# Editing a nanobody against a bacterial amino acid-binding protein

The nanobody covered a patch on a bacterial amino acid-binding protein formed by a strand, two helices and their adjoining loops. This surface mixed hydrophobic side chains with polar groups and exposed backbone. All structures and binding effects described here were computed, and none was measured.

Target sequence: MYDIHVMLPDNPGSLGQFGLLMGRAGVSLEGGGMFTAGGAGHAHFLVENGARAAQAAEQAGLTVVAVREVLVRRLKQEVPGQLGAICSALGDASVNIIILYSDHANQLILVTDDIDKASTVTAEWQ

Starting nanobody: EVQLVESGGGLVQAGGSLRLSCVASGITLRDSLMAWYRQPPGNERDWVATIWGDMTRPADSVKGRFTVSRDNAKNTLYLQMNSLEPEDTATYYCWDFLNDIWGQGTLVTVSS

Here is the predicted structure of the unmutated complex.
Amino acid sequence: MYDIHVMLPDNPGSLGQFGLLMGRAGVSLEGGGMFTAGGAGHAHFLVENGARAAQAAEQAGLTVVAVREVLVRRLKQEVPGQLGAICSALGDASVNIIILYSDHANQLILVTDDIDKASTVTAEWQ
Amino acid sequence: EVQLVESGGGLVQAGGSLRLSCVASGITLRDSLMAWYRQPPGNERDWVATIWGDMTRPADSVKGRFTVSRDNAKNTLYLQMNSLEPEDTATYYCWDFLNDIWGQGTLVTVSS
């Protein structure tokens, strides 16, 4: 599973057109979102085939910032502070979180600067 | 019915400039994902530049020389081509992503 980071215009219909672009390429968006910063949309989406997603976006002339492997974890539902606990464990190990979101199956999706260390540090949330 | 009509092609000497136009009818271009492509003689279509809302991106081969823009009041897409080279000789097409519609093309010939 991969995160694709794409730049979208901050305009009506942009995310819809991106979703159609991915759909025409046979790429399912399994989670993520978009955040506006600096007058642009930073879109992060979970995909099975990061290379296919990037190829489709680039063929239409979109800016693909990165494609990154994700770490998948599960938080204990209905236990407050679980997100704080896992993120604090990563911080204590000097692992930086680049992006974080949930997938369609309520799994925690993490992109970090050190996936191997992140995997070891967060093993209790598997 | 959606139509795209390119114009502004012609013969130009190397180092010269040319502006292509793509007039759209049946769609509003303001927020549309649109692009310019070109087909050199005997070759496949190549991506030239994309405009989407306020975002633009030229292909590496034309970066710094070509600029894509849009006039929303005229519903027209433009390609400003500067510092033209013989390798820029092609038929230039505009493309609308949503409807997957191409114009008829306009021929640009760059002589040395």

Residues are numbered sequentially along each chain, without an antibody numbering scheme. Every edit was in the binder, and each candidate was compared with the working design, the best one up to that point.

In the starting model, the binder's CDR1 backbone hydrogen-bonded to target Gln17. CDR2 covered target Met7 to Pro9 and reached Leu62, while CDR3 lay along the helix bearing Leu20, Leu21 and Arg24. Framework residues Tyr37 and Trp47 met target Gln59 and Gly61, respectively.

## 1. M55F/F97L

With M55F/F97L, predicted binding was greatly reduced. Binder Met55 had rested on target Met7, Leu8 and Pro9, and Phe97 on target Gln17, Leu20, Leu21 and Arg24. The candidate had no reliable bound model, so neither edit could be blamed individually.

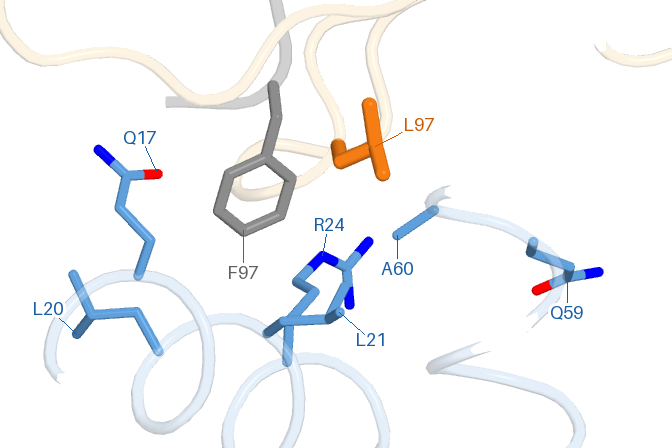
F97L beside target Gln17, Leu20, Leu21 and Arg24, with the old side chain gray, the new one orange and target residues blue. Throughout, dashed lines are the polar contacts of just the one model drawn; the text goes by what most predictions agree on, which may be fewer bonds.

## 2. M55F/R57K

M55F/R57K was expected to be a weaker binder. Phe55 kept the methionine's contacts and added target Ala40. However, Arg57 had packed against target Leu62 and hydrogen-bonded to its backbone, whereas Lys57 only grazed that loop. The shorter lysine may have been a poor substitute for arginine's broad guanidinium group.

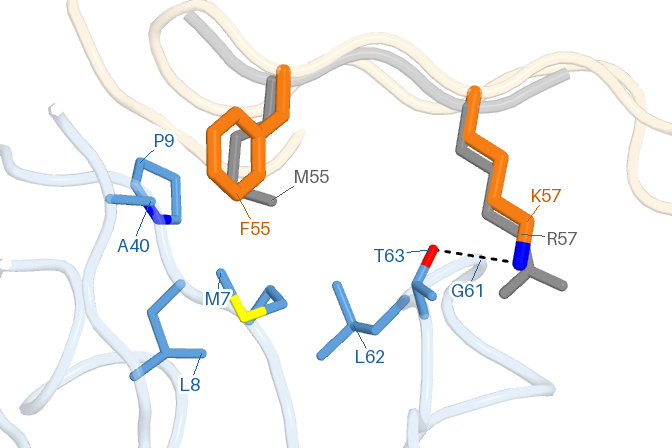
M55F/R57K with target Met7, Leu8, Pro9, Ala40 and Leu62.

## 3. S32D/D54S/M55F

S32D/D54S/M55F improved predicted binding and became the working design. In CDR2, Phe55 again extended to target Ala40, and Ser54 made a backbone hydrogen bond to target Asn11, which Asp54 had only brushed. In CDR1, position 32 remained marginal, and Asp31 lost its backbone bond to target Gln17. The broader CDR2 contact plausibly outweighed that loss.

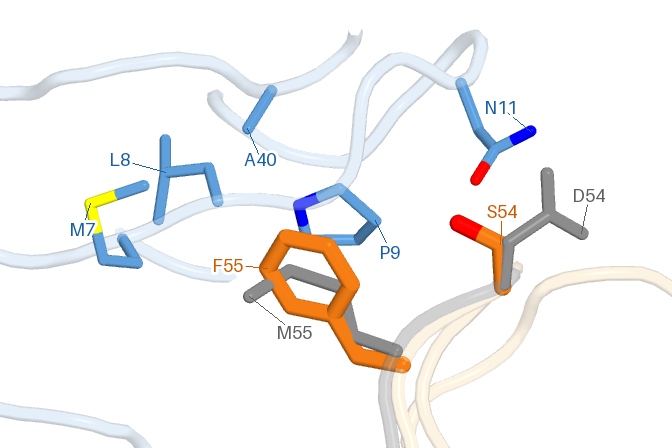
M55F and D54S with target Met7, Leu8, Pro9, Asn11 and Ala40.

## 4. W52F/F97L

Predicted binding improved with W52F/F97L, which was carried forward. Phe52 retained the tryptophan's contacts with target Pro9, Ser14, Gln17 and Leu62 but gave up Leu8. Leu97 kept target Gln17, Leu21 and a backbone bond to Arg24, while losing Leu20. Fewer contacts did not explain the gain, although smaller side chains may have seated more easily. The design now included both edits of candidate 1, suggesting that their effect depended on context.

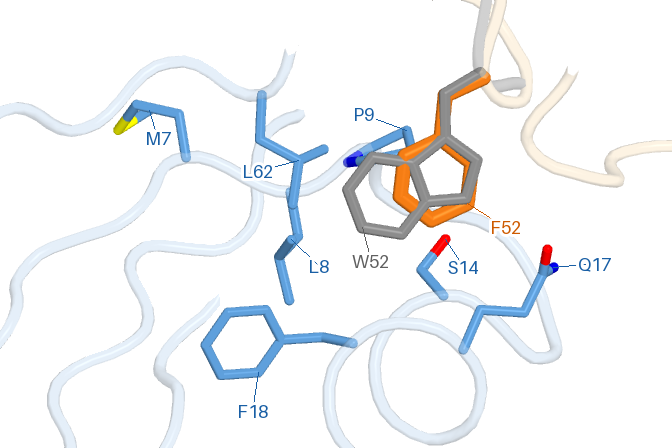
W52F with target Leu8, Pro9, Ser14, Gln17 and Leu62.

## 5. D31I/L33N/F52L

D31I/L33N/F52L was expected to be a much weaker binder, and no dependable complex emerged. Asp31 had touched target Asn11, while Leu33 and Phe52 had both packed on target Leu62. A polar asparagine and a smaller leucine may have left that hydrophobic side chain poorly covered.

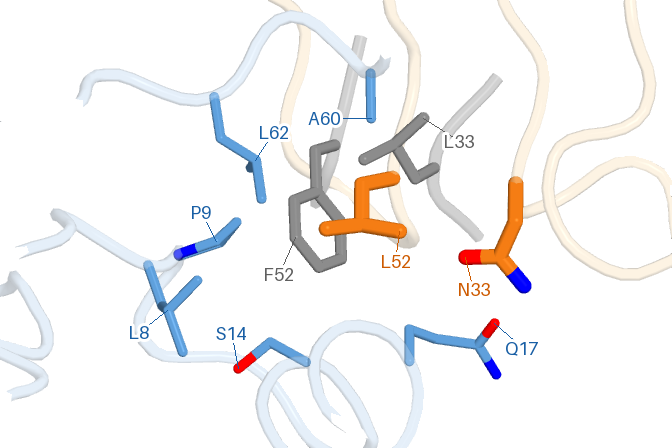
F52L and L33N with target Pro9, Ser14, Gln17 and Leu62.

## 6. D31S/D32P

D31S/D32P sharply reduced predicted binding, leaving the binder's placement uncertain. Asp31 had contacted target Asn11, and Asp32 had only skimmed target Gln17. Proline restricts the backbone and could have distorted CDR1 beside the bond from Leu33 to target Gln17.

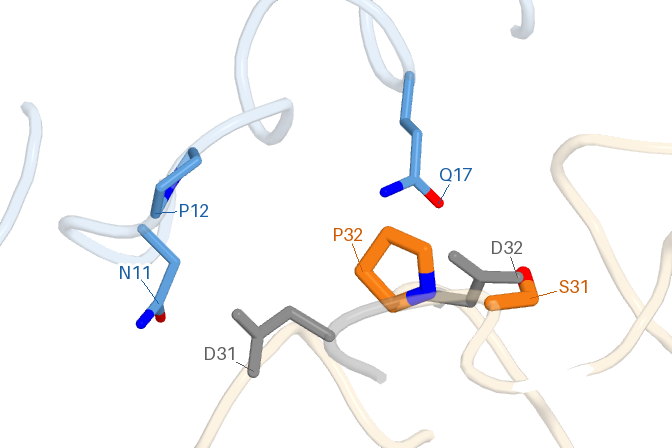
D31S/D32P, laid onto the earlier design's pose, with target Asn11, Pro12 and Gln17.

## 7. L33A/G53I/N99D

For L33A/G53I/N99D, predicted binding fell steeply, with no trustworthy pose. Gly53 had sat at the edge of target Pro9 and Asn11, and Asn99 had made no stable contact. Alanine removed most of the Leu33 side chain that met target Leu62, one possible cause among the three edits.

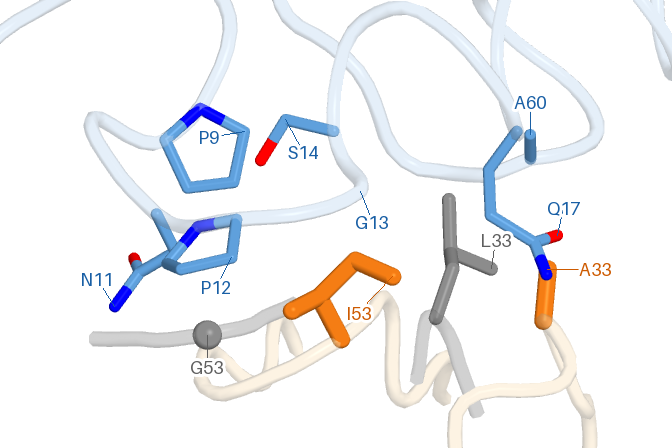
G53I and L33A with target Pro9, Asn11, Ser14 and Gln17.

## 8. L33I/L97Y

L33I/L97Y was expected to bind far more weakly and could not be placed with confidence. Isoleucine moved a branch next to the backbone that had bonded to target Gln17. Tyrosine added a ring and hydroxyl where Leu97 had met target Leu21. Either might have disturbed the fit against this helix.

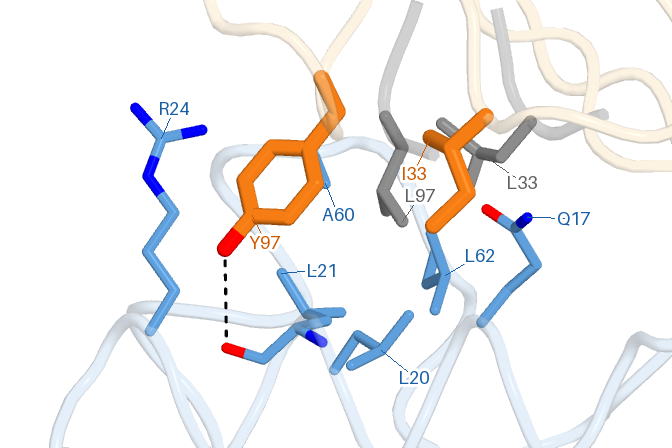
L97Y and L33I with target Gln17, Leu21, Arg24 and Leu62.

## 9. F52L/S54R/D100P

Predicted binding was greatly reduced by F52L/S54R/D100P. Leu52 no longer reached target Leu62, Arg54 lacked the serine's backbone bond to target Asn11, and the unedited Phe55 lost target Met7 and Leu8. Pro100 still touched target Arg24, as the aspartate had. The pattern suggested a general loosening of CDR2.

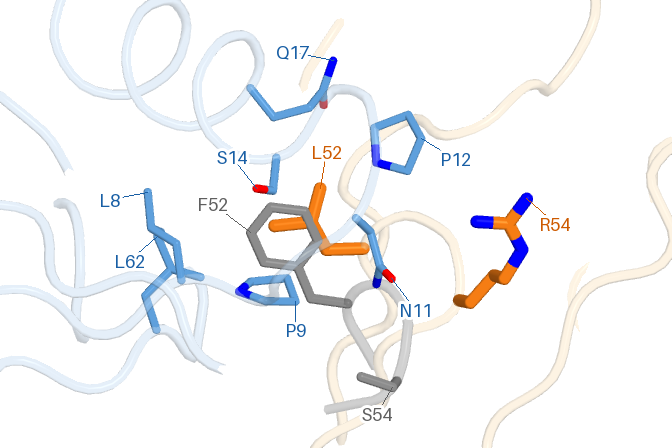
F52L and S54R with target Pro9, Asn11, Gln17 and Leu62.

## 10. F52M/R57K

F52M/R57K was also expected to be a much weaker binder. Met52 touched the same target residues as the phenylalanine, though perhaps less snugly than a rigid ring. Arg57 had bonded to the backbone of target Gly61 and Leu62; Lys57 kept the first but exchanged the second for Thr63. Despite new packing elsewhere, the binder also lost contacts with target Asn11.

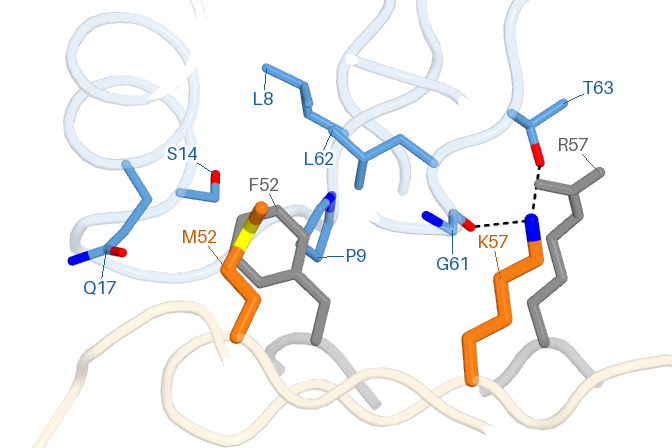
F52M/R57K with target Pro9, Gln17, Gly61, Leu62 and Thr63.

## 11. D32N/G53I/N99L

D32N/G53I/N99L reduced predicted binding. Asn32 and Leu99 stayed peripheral, while Ile53 packed on target Pro9, Asn11 and Ser14 where glycine had made little contact. That bulk may have displaced its neighbours: Asp31 and Ser54 lost their contacts with target Asn11, although Asp31 regained its bond to target Gln17.

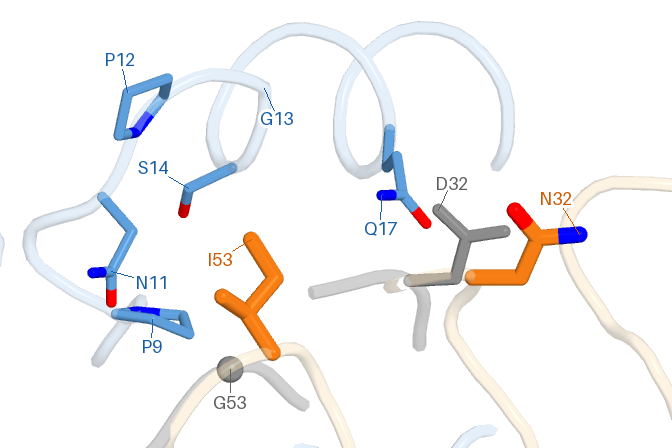
G53I and D32N with target Pro9, Asn11, Ser14 and Gln17.

## 12. F52L/L97K/D100N

With F52L/L97K/D100N, predicted binding dropped heavily and no credible complex was obtained. The edits removed the ring over target Pro9 and Leu62, put a positive charge near target Leu21 and Arg24, and neutralized the aspartate beside that arginine. Each was a plausible liability.

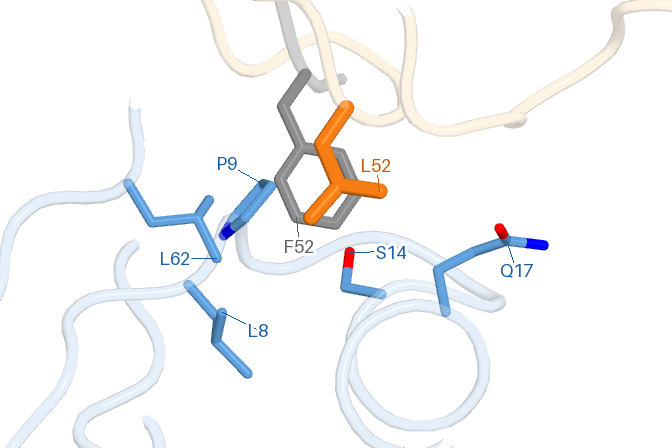
F52L with target Pro9, Ser14, Gln17 and Leu62.

## 13. L97F/D100E

L97F/D100E was expected to be a weaker binder. Restoring Phe97 recovered packing on target Leu20 and Arg24, and the longer Glu100 formed a salt bridge with that arginine. These added contacts did not account for the outcome, which agreed with candidate 4 in favoring the design with Leu97.

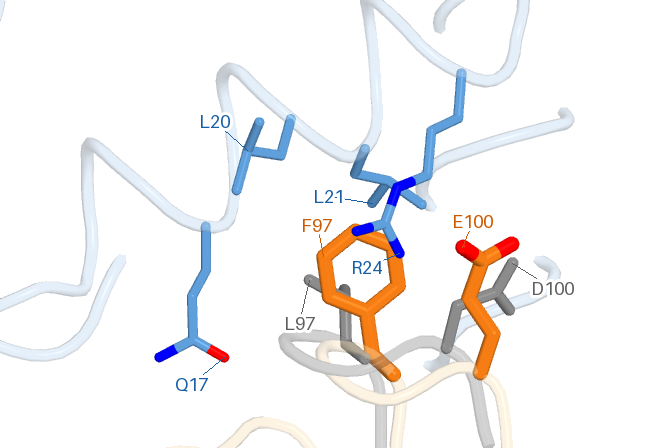
L97F/D100E with target Gln17, Leu20, Leu21 and Arg24.

## 14. F52T/D100I

F52T/D100I greatly reduced predicted binding, and the pose was unresolved. Threonine was probably too short to span target Pro9, Gln17 and Leu62 as Phe52 had. Isoleucine also removed the negative charge next to target Arg24.

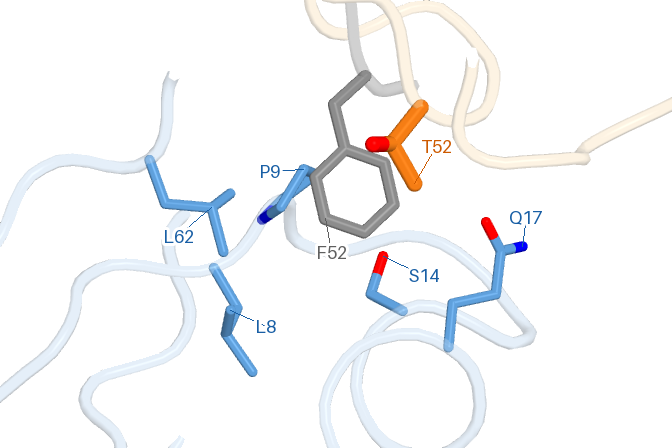
F52T with target Pro9, Ser14, Gln17 and Leu62.

## 15. D31N/L98P

D31N/L98P was expected to be a stronger binder and became the working design. Asn31 kept the aspartate's contact with target Asn11 and restored the backbone bond to target Gln17. Pro98, like the leucine, packed on target Gln17 and bonded through its backbone to Arg24. The recovered bond or a stiffer CDR3 could have explained the gain.

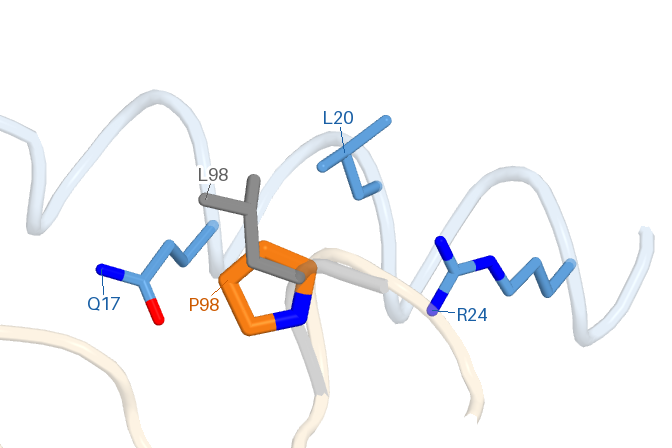
L98P with target Gln17, Leu20 and Arg24.

## 16. S54Y/L97N

S54Y/L97N left predicted binding about the same and was not kept. Tyr54 traded the serine's hydrogen bonds to target Asn11 for packing on Pro9 and Asn11 and bonds to the backbone of target Asp10 and Gly39. Asn97 replaced hydrophobic packing with bonds to the target Gln17 backbone and Arg24. These gains, with a salt bridge from Asp100 to target Arg24, apparently balanced the losses, which included backbone bonds from Asn31 and Pro98.

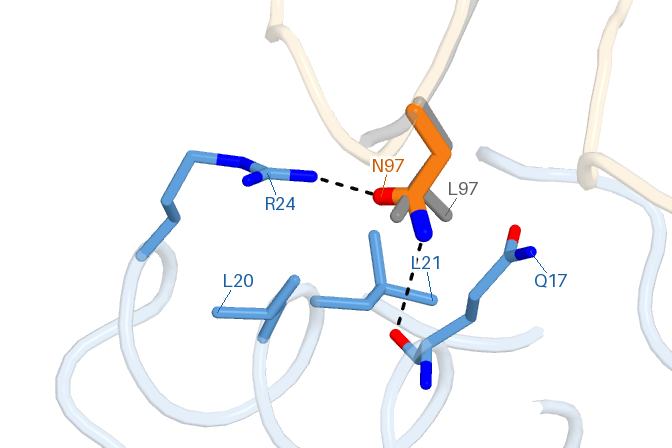
L97N with target Gln17, Leu20, Leu21 and Arg24.

## 17. N31L/D100Y

Predicted binding was much reduced with N31L/D100Y. Leu31 shifted from target Asn11 to Pro12 but kept the backbone bond to Gln17, and Tyr100 still lay against target Arg24. Such small contact changes explained little, though both sites may have preferred small polar side chains.

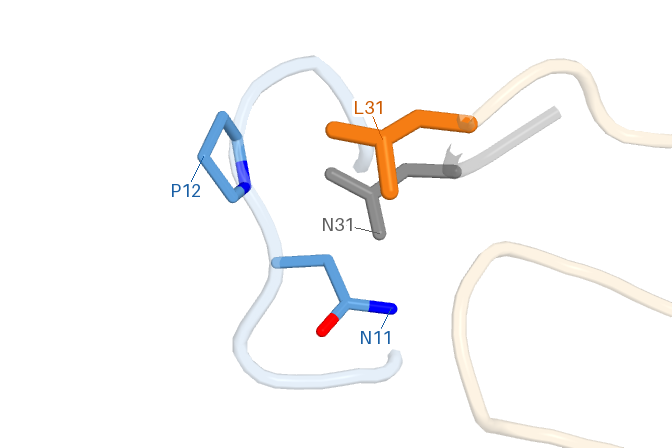
N31L with target Asn11 and Pro12.

## 18. L33S/P98I/D100I

L33S/P98I/D100I was expected to be a far weaker binder and gave no convincing pose. Serine removed the leucine that had covered target Leu62, while the isoleucines replaced the rigid proline and the acid beside target Arg24. Any of these losses could have contributed.

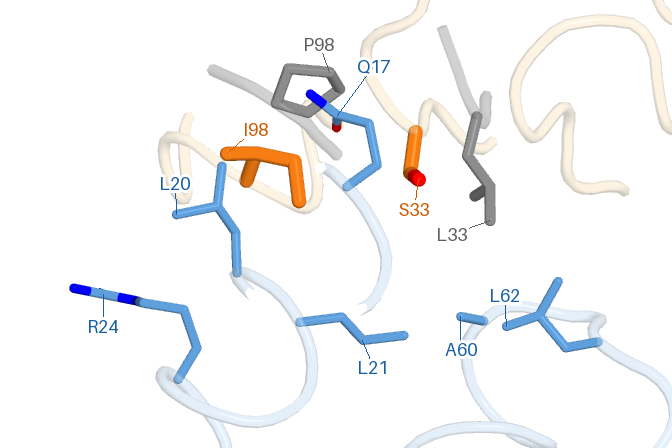
P98I and L33S with target Gln17, Leu20, Arg24 and Leu62.

## 19. F55Y/P98L

F55Y/P98L reduced predicted binding. Tyr55 kept target Pro9 but left Met7, Leu8 and Ala40, hydrogen-bonding instead to target Thr63 and the Gly61 backbone. Its hydroxyl may have drawn the ring off the hydrophobic patch. Leu98 retained the backbone bond to target Arg24 but lacked the proline's packing on Gln17.

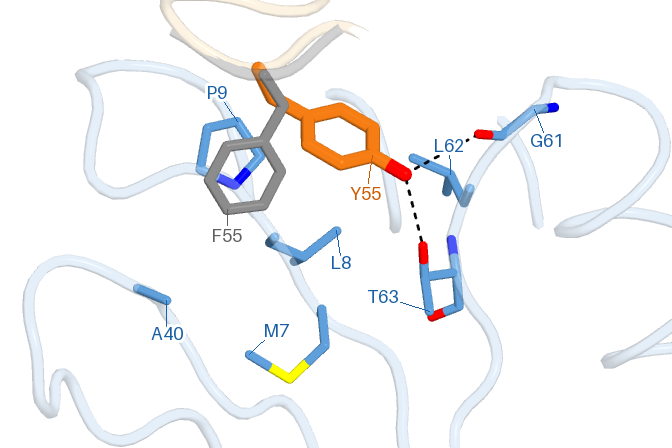
F55Y with target Met7, Leu8, Pro9, Ala40, Gly61 and Thr63.

## The resulting design and the target's preferences

Candidate 15 was the best overall, carrying D31N/S32D/W52F/D54S/M55F/F97L/L98P. Its interface was modelled with confidence, and it was expected to be a much stronger binder than the starting nanobody.

Final sequence: EVQLVESGGGLVQAGGSLRLSCVASGITLRNDLMAWYRQPPGNERDWVATIFGSFTRPADSVKGRFTVSRDNAKNTLYLQMNSLEPEDTATYYCWDLPNDIWGQGTLVTVSS

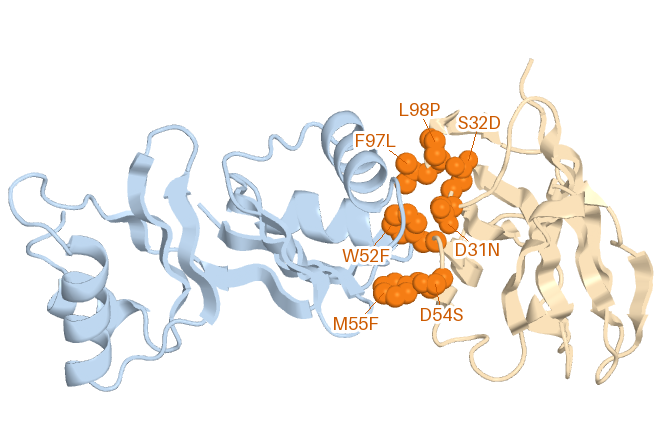
The final complex, with the target pale blue, the binder pale orange and side chains that differ from the start as orange spheres.

Because edits always came in groups, preferences at single positions remained inferences. The predictions favored a hydrophobic core: binder Phe55 on the target's Met7 to Pro9 strand and Ala40, Phe52 between target Pro9 and Leu62, and Leu33 on target Leu62. Along the target's Gln17 to Arg24 helix, they favored Leu97 and Pro98, although Asn97 was tolerated alongside Tyr54.

Around this core, the predictions favored small polar residues, with Asn31 and Ser54 at target Asn11 and Asp100 beside target Arg24. The binder's backbone bonded to target Gln17 and Arg24, while Tyr37, Thr50 and Arg57 bonded to the target backbone from Gln59 to Leu62.

Predicted binding fell in every candidate that replaced Leu33 or Asp100, or that carried a non-aromatic residue at 52, isoleucine at 53, lysine at 57 or a hydrophobic residue at 31. Extra bulk or an added salt bridge was no guarantee of improvement, and the models favored modest changes that preserved both the core packing and the backbone hydrogen bonds around it.